Designing an antibody Fv against a UPF0223 family protein

The starting design is an antibody Fv that sits against a largely helical face of a UPF0223 family protein from Bacillaceae. Every binding outcome here is a prediction drawn from computed structures of the pair, with nothing measured.

Target: MSDQVYFPISQNWSTEEVIDVVQFFEVVHQAYMKGASREEIMSAYRAFQQVVPSKSEEKQHFKEYEKQSGEIPFYVVRNAKQAKAGAIIRMN

Starting design: VH: QVQLVQSGAEVKKPGSSVKVSCKASGGTGSSVLYSWVRQAPGQGLEWMGGIVAIFDIVNYAQKFQGRVTITADESTSTAYMELSSLRSEDTAVYYCARRGGKSLLTKTFNEVWGQGTLVTVSS VL: AIRMTQSPSSVSASVGDRVTITCRASQGIIYRLAWYQQKPGRAPKLLISTASGRQSGVPSRFSGGGSGRGFTLTISSLQLEDFATYYCQQYYSKESTFGQGTKVEIK

Co-folded model of the target and the binder:
């Protein structure tokens, strides 16, 4: 097993949908590591929303990711939404 | 830059099985999608299935359900496609494709294709 | 499975012509659609993803459009290297499917 953060996934998703969801959580992790641009975060979040359009389901997946990682996807997305174009979001 | 090298051409008898390998080199990544697509002589592209290797999530085209098995070995960066109960209609070039993920800024895929493997089924 | 229907099946065109290929899905796929180019004896090459997202290195004369069930690939000024077969692919459902292909050939 690699050193990568373990991601919550659903067996109901297509292989393409799994990739989109994983990419979002990888960007969240990147924001906690070296930082991620606002544009990267928002692009990944929009792709995630296409797979998980329900806000209640989104909260469930965010909570599960937080339990496994200690990282909070909600704050990463919020900070990106509030940032200027081109900003780098870095969580400390 | 990722390159995919597939196993060599095979000649098979009806009723047998074939297992094609697809080895990735030059790239790394935690989550990759391997897809298998075949093309019979003079025909179009036919999607067979795909696997997200790290999670062992596999989807198959209904046409091949029960005859195809797609697997991956992350330690060797190799995907496999096995097709059983071969018939002459299975004569085709079998391609693998690897997709790492979208470029987030351009929404473009990082997708590469293998060179193809000709499988000929004849009596 | 979602059926993808391309039209036309073939087109004869000259260098400089504008060529439009359509792809219709048997049900809505939002924008989970890709376009591929394939030349004889070669693996397919991804041109467009997400209905309109042109891949790195793909000339700007290639553009994709549409959503839902109806999609187009347009080549605004056909070049010699563009004579090939083009395929659409939906990747919305668990079972991905290709259109039957459109051959673009020299007039």
């Amino acid at each position: 097993m690699s050193d990568q953060v373990y991601f919550p996934i659903s067996q109901n998703w297509s292989t393409e949908e799994v990739i989109d969801v994983v990419q979002f959580f990888e960007v969240v992790h990147q924001a906690y590591m070296k930082g991620a641009s606002r544009e990267e975060i928002m692009s990944a979040y929009r792709a995630f929303q296409q797979v998980v359009p329900s806000k209640s389901e989104e909260k469930q997946h965010f909570k599960e990711y937080e339990k496994q990682s200690g990282e909070i996807p909600f704050y990463v997305v919020r900070n990106a939404k509030q940032a200027k174009a081109g900003a780098i979001i870095r969580m400390n | 830059q990722v390159q995919l090298v597939q196993s060599g051409a095979e000649v098979k008898k009806p009723g047998s099985s074939v297992k094609v390998s697809c080895k990735a080199s030059g790239g790394t990544g935690s989550s990759v999608l391997y897809s298998w697509v075949r093309q019979a002589p003079g025909q179009g592209l036919e999607w067979m299935g795909g696997i997200v290797a790290i999670f062992d999530i596999v989807n198959y085209a209904q046409k091949f359900q029960g005859r195809v098995t797609i697997t991956a070995d992350e330690s060797t960066s190799t995907a496999y496609m096995e097709l059983s109960s071969l018939r002459s209609e299975d004569t085709a070039v079998y391609y693998c494709a690897r997709r790492g993920g979208k470029s987030l800024l351009t929404k473009t895929f990082n997708e590469v294709w293998g060179q193809g493997t000709l499988v000929t089924v004849s009596s | 499975a979602i059926r993808m229907t391309q039209s036309p099946s073939s087109v004869s065109a000259s260098v400089g012509d504008r060529v439009t290929i359509t792809c219709r899905a048997s049900q809505g796929i939002i924008y989970r659609l890709a376009w591929y180019q394939q030349k004889p004896g070669r693996a397919p090459k991804l041109l467009i993803s997400t209905a309109s997202g042109r891949q790195s290195g793909v000339p700007s004369r290639f553009s994709g459009g549409g959503s839902g069930r109806g999609f187009t690939l347009t080549i605004s000024s056909l070049q010699l290297e563009d004579f090939a077969t083009y395929y659409c692919q939906q990747y919305y459902s668990k079972e991905s499917t290709f259109g039957q292909g459109t051959k673009v050939e020299i007039k």

Numbering runs sequentially along each chain. Binder residues are marked heavy or light, and all others belong to the target. Heavy CDR-H1 and CDR-H2 cover a mostly nonpolar patch around target Ile9, Val18, Ile19 and Val22. CDR-H3 forms salt bridges with target Glu16 and Asp20 and reaches the helix carrying Glu40 and Ala44, while the light chain touches Gln11, Glu16 and Gln50, among others. Each variant is compared with the current lead, the best design so far.

Is predicted binding tighter, looser or the same with heavy L104Q? This CDR-H3 leucine rests against target Gln23, Val27, Glu40 and Ala44, with a backbone hydrogen bond to Ser43.

Prediction: Tighter. Glutamine hydrogen-bonds to target Asp20 and lies against Ser43, Ala44 and Ala47, suggesting that this partly polar site can use an amide. The variant becomes the current lead.

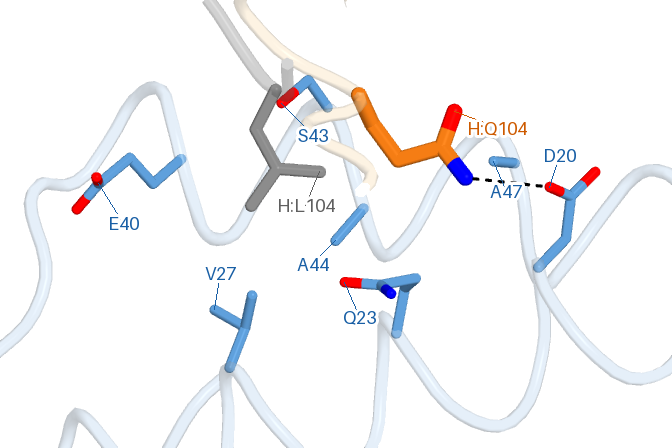
Heavy L104Q near target Asp20, Ser43 and Ala44, with the old side chain gray, the new one orange and target residues blue. Here and below, any dashes link polar atoms that lie close in one sampled model; a bond that most other predictions lack is treated as absent in the text.

Does heavy S31I hurt predicted binding? In the current lead, this CDR-H1 serine hydrogen-bonds to target Glu26.

Prediction: Yes, binding suffers. Isoleucine meets target Ile19 and Val22 but cannot make that bond, and heavy Gln104 loses its hold on Asp20 and Ala47. In this setting, the losses seem to outweigh the added packing.

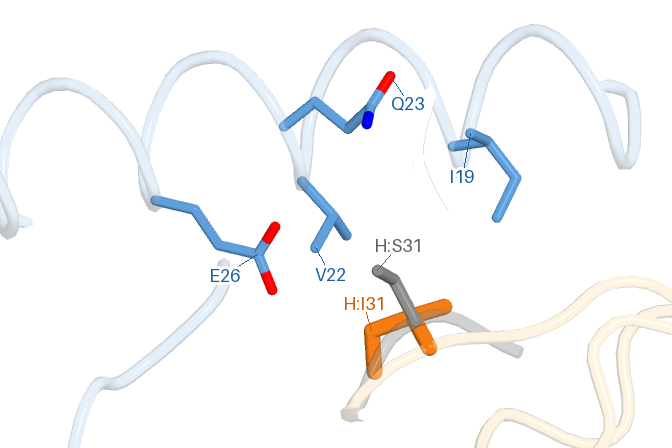
Heavy S31I beside target Ile19, Val22 and Glu26.

What happens to binding in the heavy V52I/K102R variant? Heavy Val52, in CDR-H2, nestles against target Thr15, Val18 and Ile19. Heavy Lys102, in CDR-H3, touches Ile19 and Gln23 and pairs with Asp20.

Prediction: It likely drops sharply. The model cannot place the binder reliably, leaving no contacts to interpret. Crowding at heavy 52 is possible, but neither replacement is tested alone.

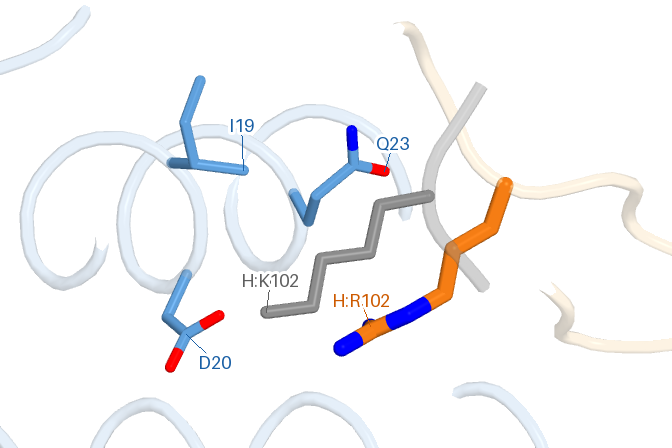
Heavy K102R, laid onto the earlier design's pose, near target Ile19, Asp20 and Gln23.

Could heavy V52I/K102R/Q104L boost predicted affinity? Alongside the same pair, this replaces the glutamine that bonds to target Asp20 and touches Ser43, Ala44 and Ala47.

Prediction: No, it likely reduces binding greatly. Again no dependable arrangement emerges, so the pair fares badly with either residue at heavy 104.

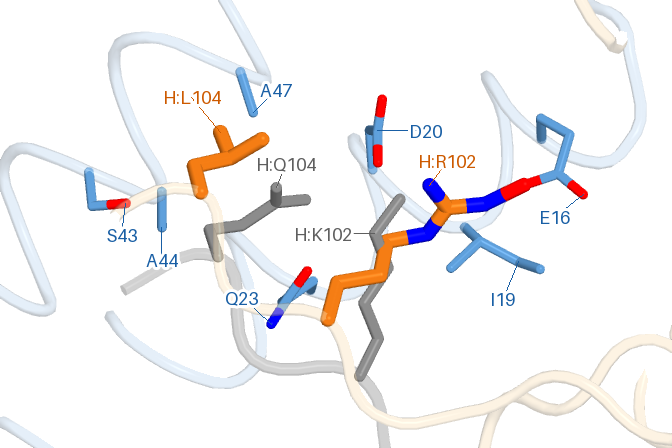
Heavy Q104L/K102R with target Asp20, Gln23 and Ala44.

Does predicted binding get worse or better with heavy S30R/I57Y? Heavy Ser30 has no lasting contact in the current lead, and heavy Ile57, in CDR-H2, leans on target Ile9 and Val18.

Prediction: Better, most likely. Tyrosine spreads across target Ile9, Gln11, Trp13, Thr15 and Val18 and hydrogen-bonds to the backbone of Ser10, Gln11 and Trp13. Light Lys94 also reaches target Trp13, while the arginine only grazes Asp3. A ring with a polar tip plausibly suits this loop, although the pair is not separated. Both replacements carry forward.

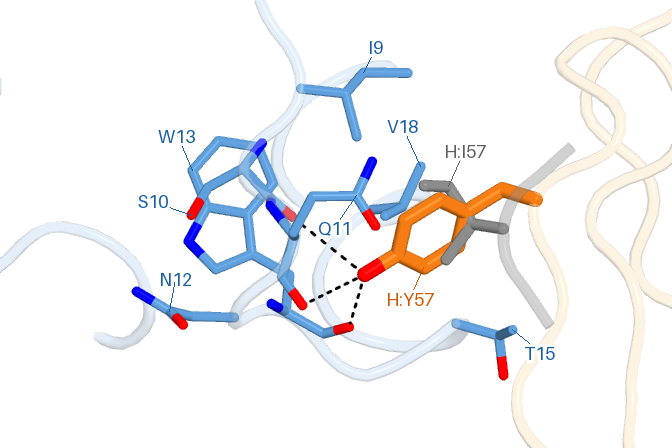
Heavy I57Y beside target Ile9, Ser10, Gln11 and Trp13.

What is the verdict on heavy Y57I/K102R: tighter, looser or the same? The tyrosine makes the loop contacts just described, and the lysine now pairs with target Glu16 and Asp20 and touches Gln23.

Prediction: Much looser. Isoleucine reaches only target Val18, arginine keeps only the Asp20 salt bridge, and heavy Gln104 loses its hydrogen bonds. Giving up the loop probably contributes, but the replacements act together.

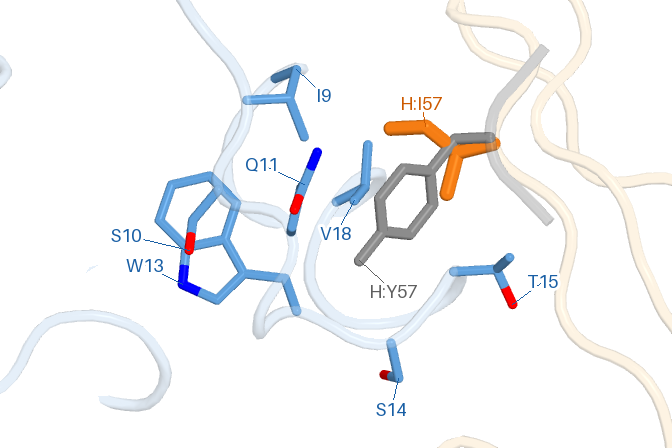
Heavy Y57I near target Ile9, Trp13 and Val18.

Would heavy S31I/Q104L harm predicted binding? The serine bonds to target Glu26, while the glutamine bonds to Asp20 and Gln23 and lies against Ser43, Ala44 and Ala47.

Prediction: No, it helps. Isoleucine touches target Val22, and leucine settles among Gln23, Glu40, Ser43 and Ala44. Heavy Arg30 gains a salt bridge to target Glu26 and heavy Leu105 meets Glu40, though heavy Lys102 loses both salt bridges. Perhaps S31I is acceptable now because the arginine takes over Glu26 and there is no glutamine bond left to disturb. This is the current lead.

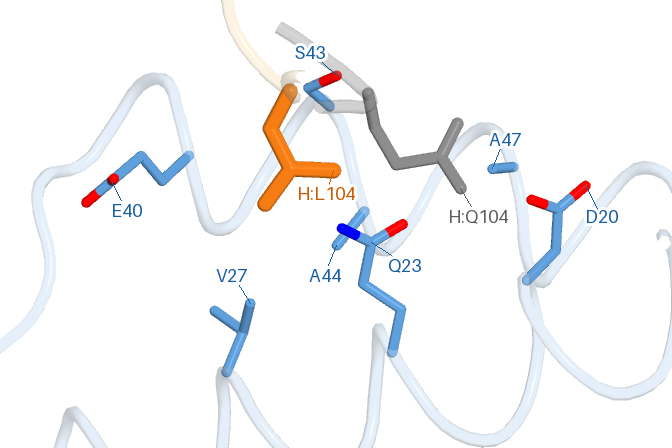
Heavy Q104L among target Gln23, Glu40, Ser43 and Ala44.

How does binding respond to heavy R99L with light Y91L? Both CDR3 residues meet target Glu16, the arginine through a salt bridge and the tyrosine through packing.

Prediction: It likely falls steeply. Light Leu91 still touches target Glu16, but heavy Leu99 finds no stable partner, and heavy Asn59 and Leu104 lose contacts. Removing a positive charge beside the glutamate is a plausible cause, though it is not isolated.

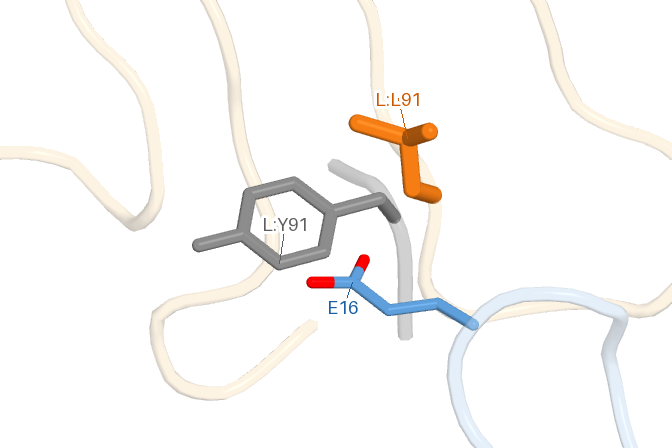
Light Y91L beside target Glu16.

Might heavy L105E raise predicted affinity? This CDR-H3 leucine lies against target Glu39 and Glu40.

Prediction: No, it likely lowers it. The new glutamate makes no lasting contact, and heavy Leu104 loses target Glu40, although heavy Lys102 regains Asp20. Lost packing and repulsion between acidic side chains could both contribute.

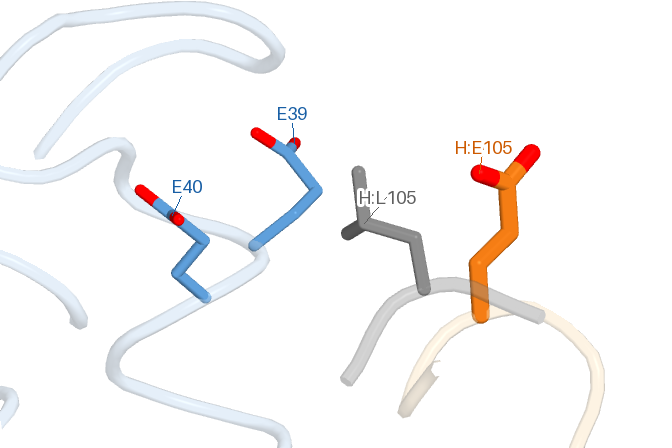
Heavy L105E with target Glu39 and Glu40.

Is predicted binding worse or better with heavy L33R/Y57T/K102T? The CDR-H1 leucine touches target Thr15 and Ile19, the tyrosine grips the Ile9 to Trp13 loop, and the lysine's backbone bonds to Gln23.

Prediction: Far worse, most likely. Arginine pairs with target Glu16 and heavy Thr102 keeps the backbone bond. However, heavy Thr57 reaches only target Thr15 and Val18, and heavy Arg30 loses Glu26. The new salt bridge appears unable to repay the combined losses.

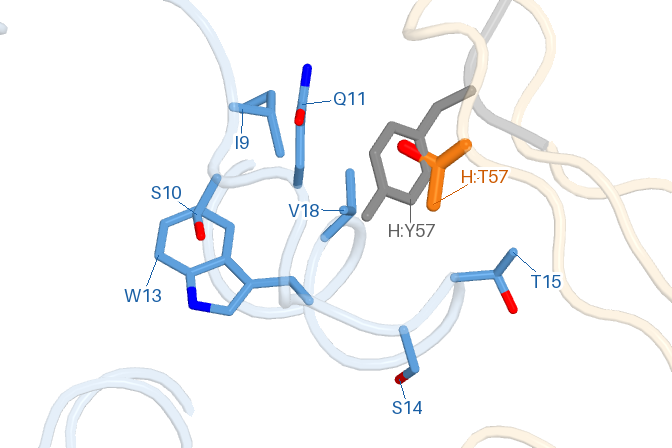
Heavy Y57T near target Trp13, Thr15 and Val18.

Tighter, looser or the same: what is expected of heavy L104T with light Y92T? The leucine touches target Gln23, Glu40, Ser43 and Ala44, while the CDR-L3 tyrosine only brushes Ser14 and Glu17.

Prediction: Looser. Heavy Thr104 keeps target Gln23, Ala44 and the backbone bond to Ser43, but packs less widely. Light Thr92 stays peripheral. Threonine may be too short at heavy 104, though the light replacement could also matter.

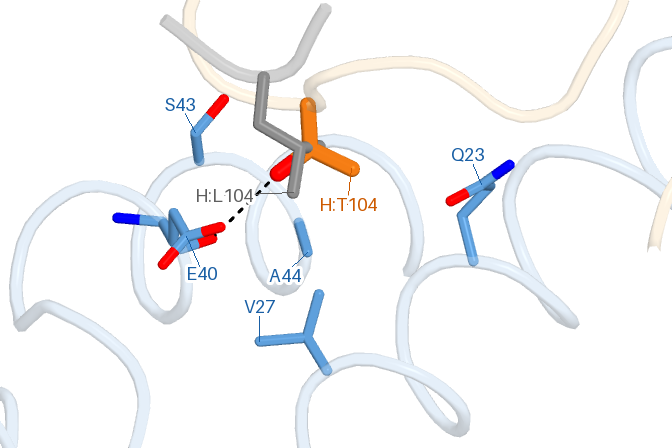
Heavy L104T among target Gln23, Glu40, Ser43 and Ala44.

Does heavy I31V/N59H/R99E damage predicted binding? The isoleucine touches target Val22, the CDR-H2 asparagine bonds to the Thr15 backbone, and the arginine pairs with Glu16.

Prediction: Yes, binding suffers badly. The model finds no trustworthy placement. An acid facing target Glu16 is a reasonable suspect, but three simultaneous replacements leave the cause open.

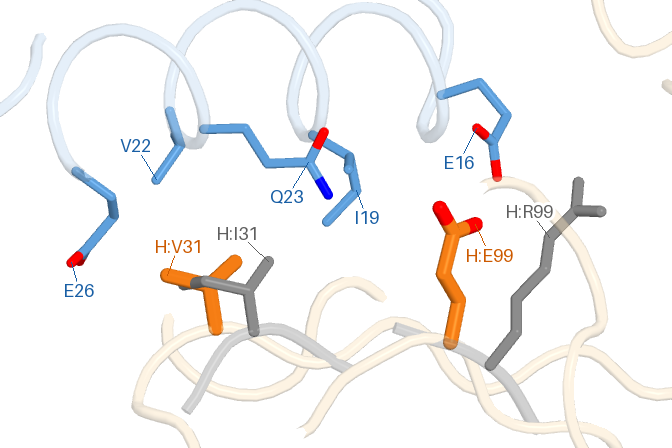
Heavy I31V/R99E with target Glu16, Ile19 and Val22.

What becomes of binding in the heavy I54Y/F109H variant? The CDR-H2 isoleucine skims target Gln4, and the CDR-H3 phenylalanine skims Glu16.

Prediction: It likely stays put. Tyrosine picks up target Val5, while histidine remains marginal. These edge positions seem to contribute little, and the current lead stands.

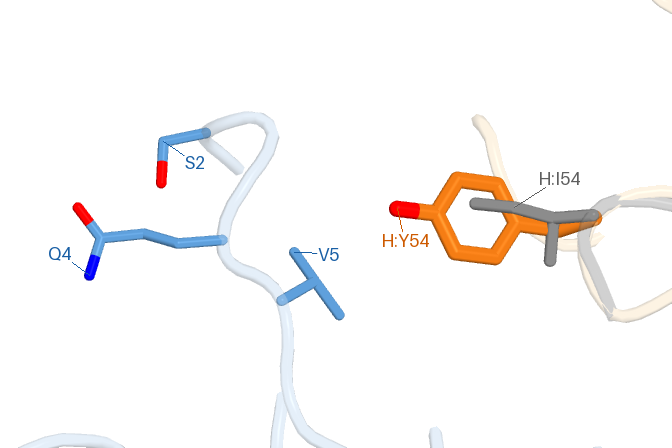
Heavy I54Y near target Ser2, Gln4 and Val5.

Could heavy F55Y/K102R with light Y91L strengthen predicted binding? The CDR-H2 phenylalanine covers target Ile9, Val18 and Val22, the lysine's backbone bonds to Gln23, and the light tyrosine touches Glu16.

Prediction: Yes, it likely boosts binding. Heavy Tyr55 keeps the ring's contacts and adds target Val5, while the other two preserve theirs. The added reach may help, but the credit belongs to the set, which carries forward. K102R and Y91L are evidently tolerable here, pointing to their partners or setting in the earlier losses.

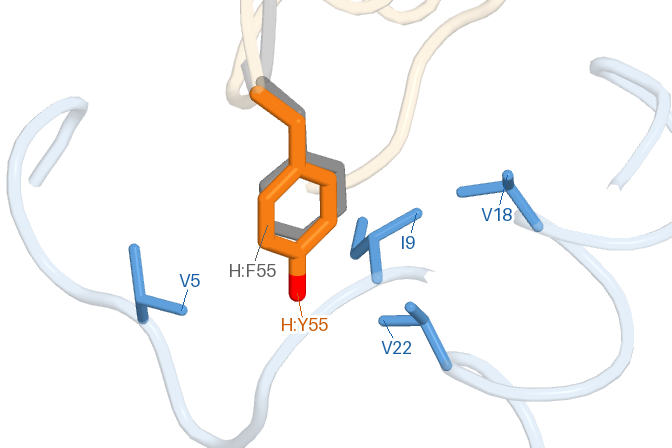
Heavy F55Y beside target Val5, Ile9, Val18 and Val22.

Does heavy R30S/V52Q make predicted binding worse or better? The arginine pairs with target Glu26, and the valine sits against Thr15, Val18 and Ile19.

Prediction: Much worse, most likely. No convincing complex is modeled. Losing the salt bridge could matter, as could forcing a longer, polar side chain into a nonpolar spot.

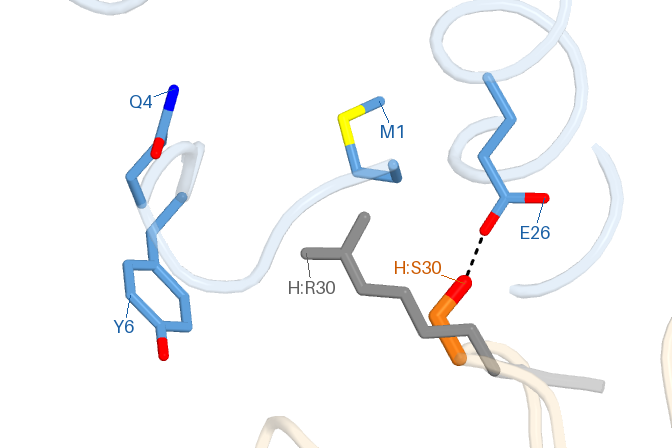
Heavy R30S near target Gln4, Tyr6 and Glu26.

What is the verdict on heavy I54R with light G53A/S96W: tighter, looser or the same? None of these residues, in CDR-H2, CDR-L2 and CDR-L3 respectively, consistently touches the target.

Prediction: About the same. Only the tryptophan makes contact, at target Glu16. Small gains elsewhere may be offset as heavy Tyr55 loses target Val5 and heavy Leu104 loses packing on Ser43. The current lead stays.

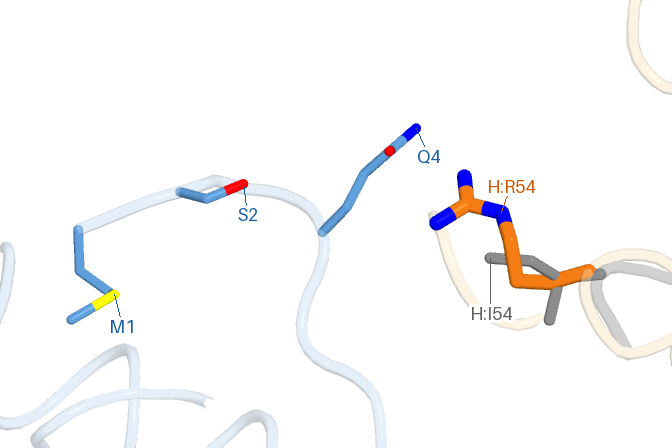
Heavy I54R near target Met1, Ser2 and Gln4.

The best design overall carries heavy S30R/S31I/F55Y/I57Y/K102R and light Y91L, with heavy 104 back at leucine. Its interface is confidently modeled, and it is predicted to bind far better than the start.

Final design: VH: QVQLVQSGAEVKKPGSSVKVSCKASGGTGRIVLYSWVRQAPGQGLEWMGGIVAIYDYVNYAQKFQGRVTITADESTSTAYMELSSLRSEDTAVYYCARRGGRSLLTKTFNEVWGQGTLVTVSS VL: AIRMTQSPSSVSASVGDRVTITCRASQGIIYRLAWYQQKPGRAPKLLISTASGRQSGVPSRFSGGGSGRGFTLTISSLQLEDFATYYCQQLYSKESTFGQGTKVEIK

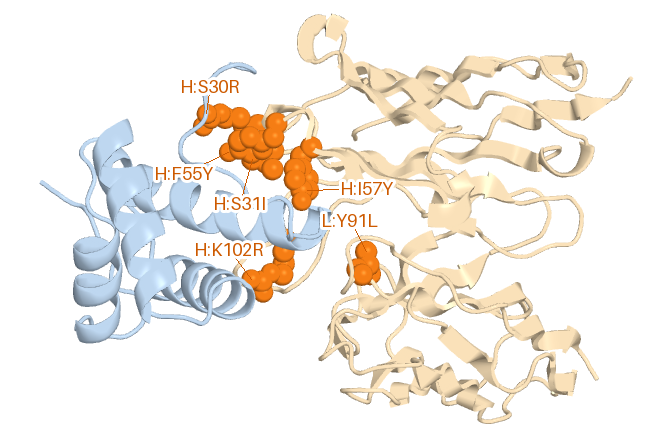
The final complex, with the target pale blue, the binder pale orange and side chains that differ from the start as orange spheres.

Against this target, the predictions favor covering the nonpolar patch with aromatic rings at heavy 55 and 57, especially a tyrosine at 57 that bonds to the target loop's backbone. Heavy Leu33, Val52 and Asn59 sit around target Thr15. Every variant that enlarges heavy 52 fares badly, although always with other replacements.

The target's acidic residues appear to want positive partners: heavy Arg99 for Glu16, heavy Arg30 for Glu26 and light Arg32 for Asp20. Heavy 102 can be lysine or arginine. Isoleucine at heavy 31 is favored only in company with heavy Arg30 and Leu104, while heavy 104 takes leucine or glutamine depending on the setting, with leucine beside it at 105. The predictions argue against acids at heavy 99 or 105 and short side chains at heavy 57 or 104, and show little return from changing edge positions such as heavy 54.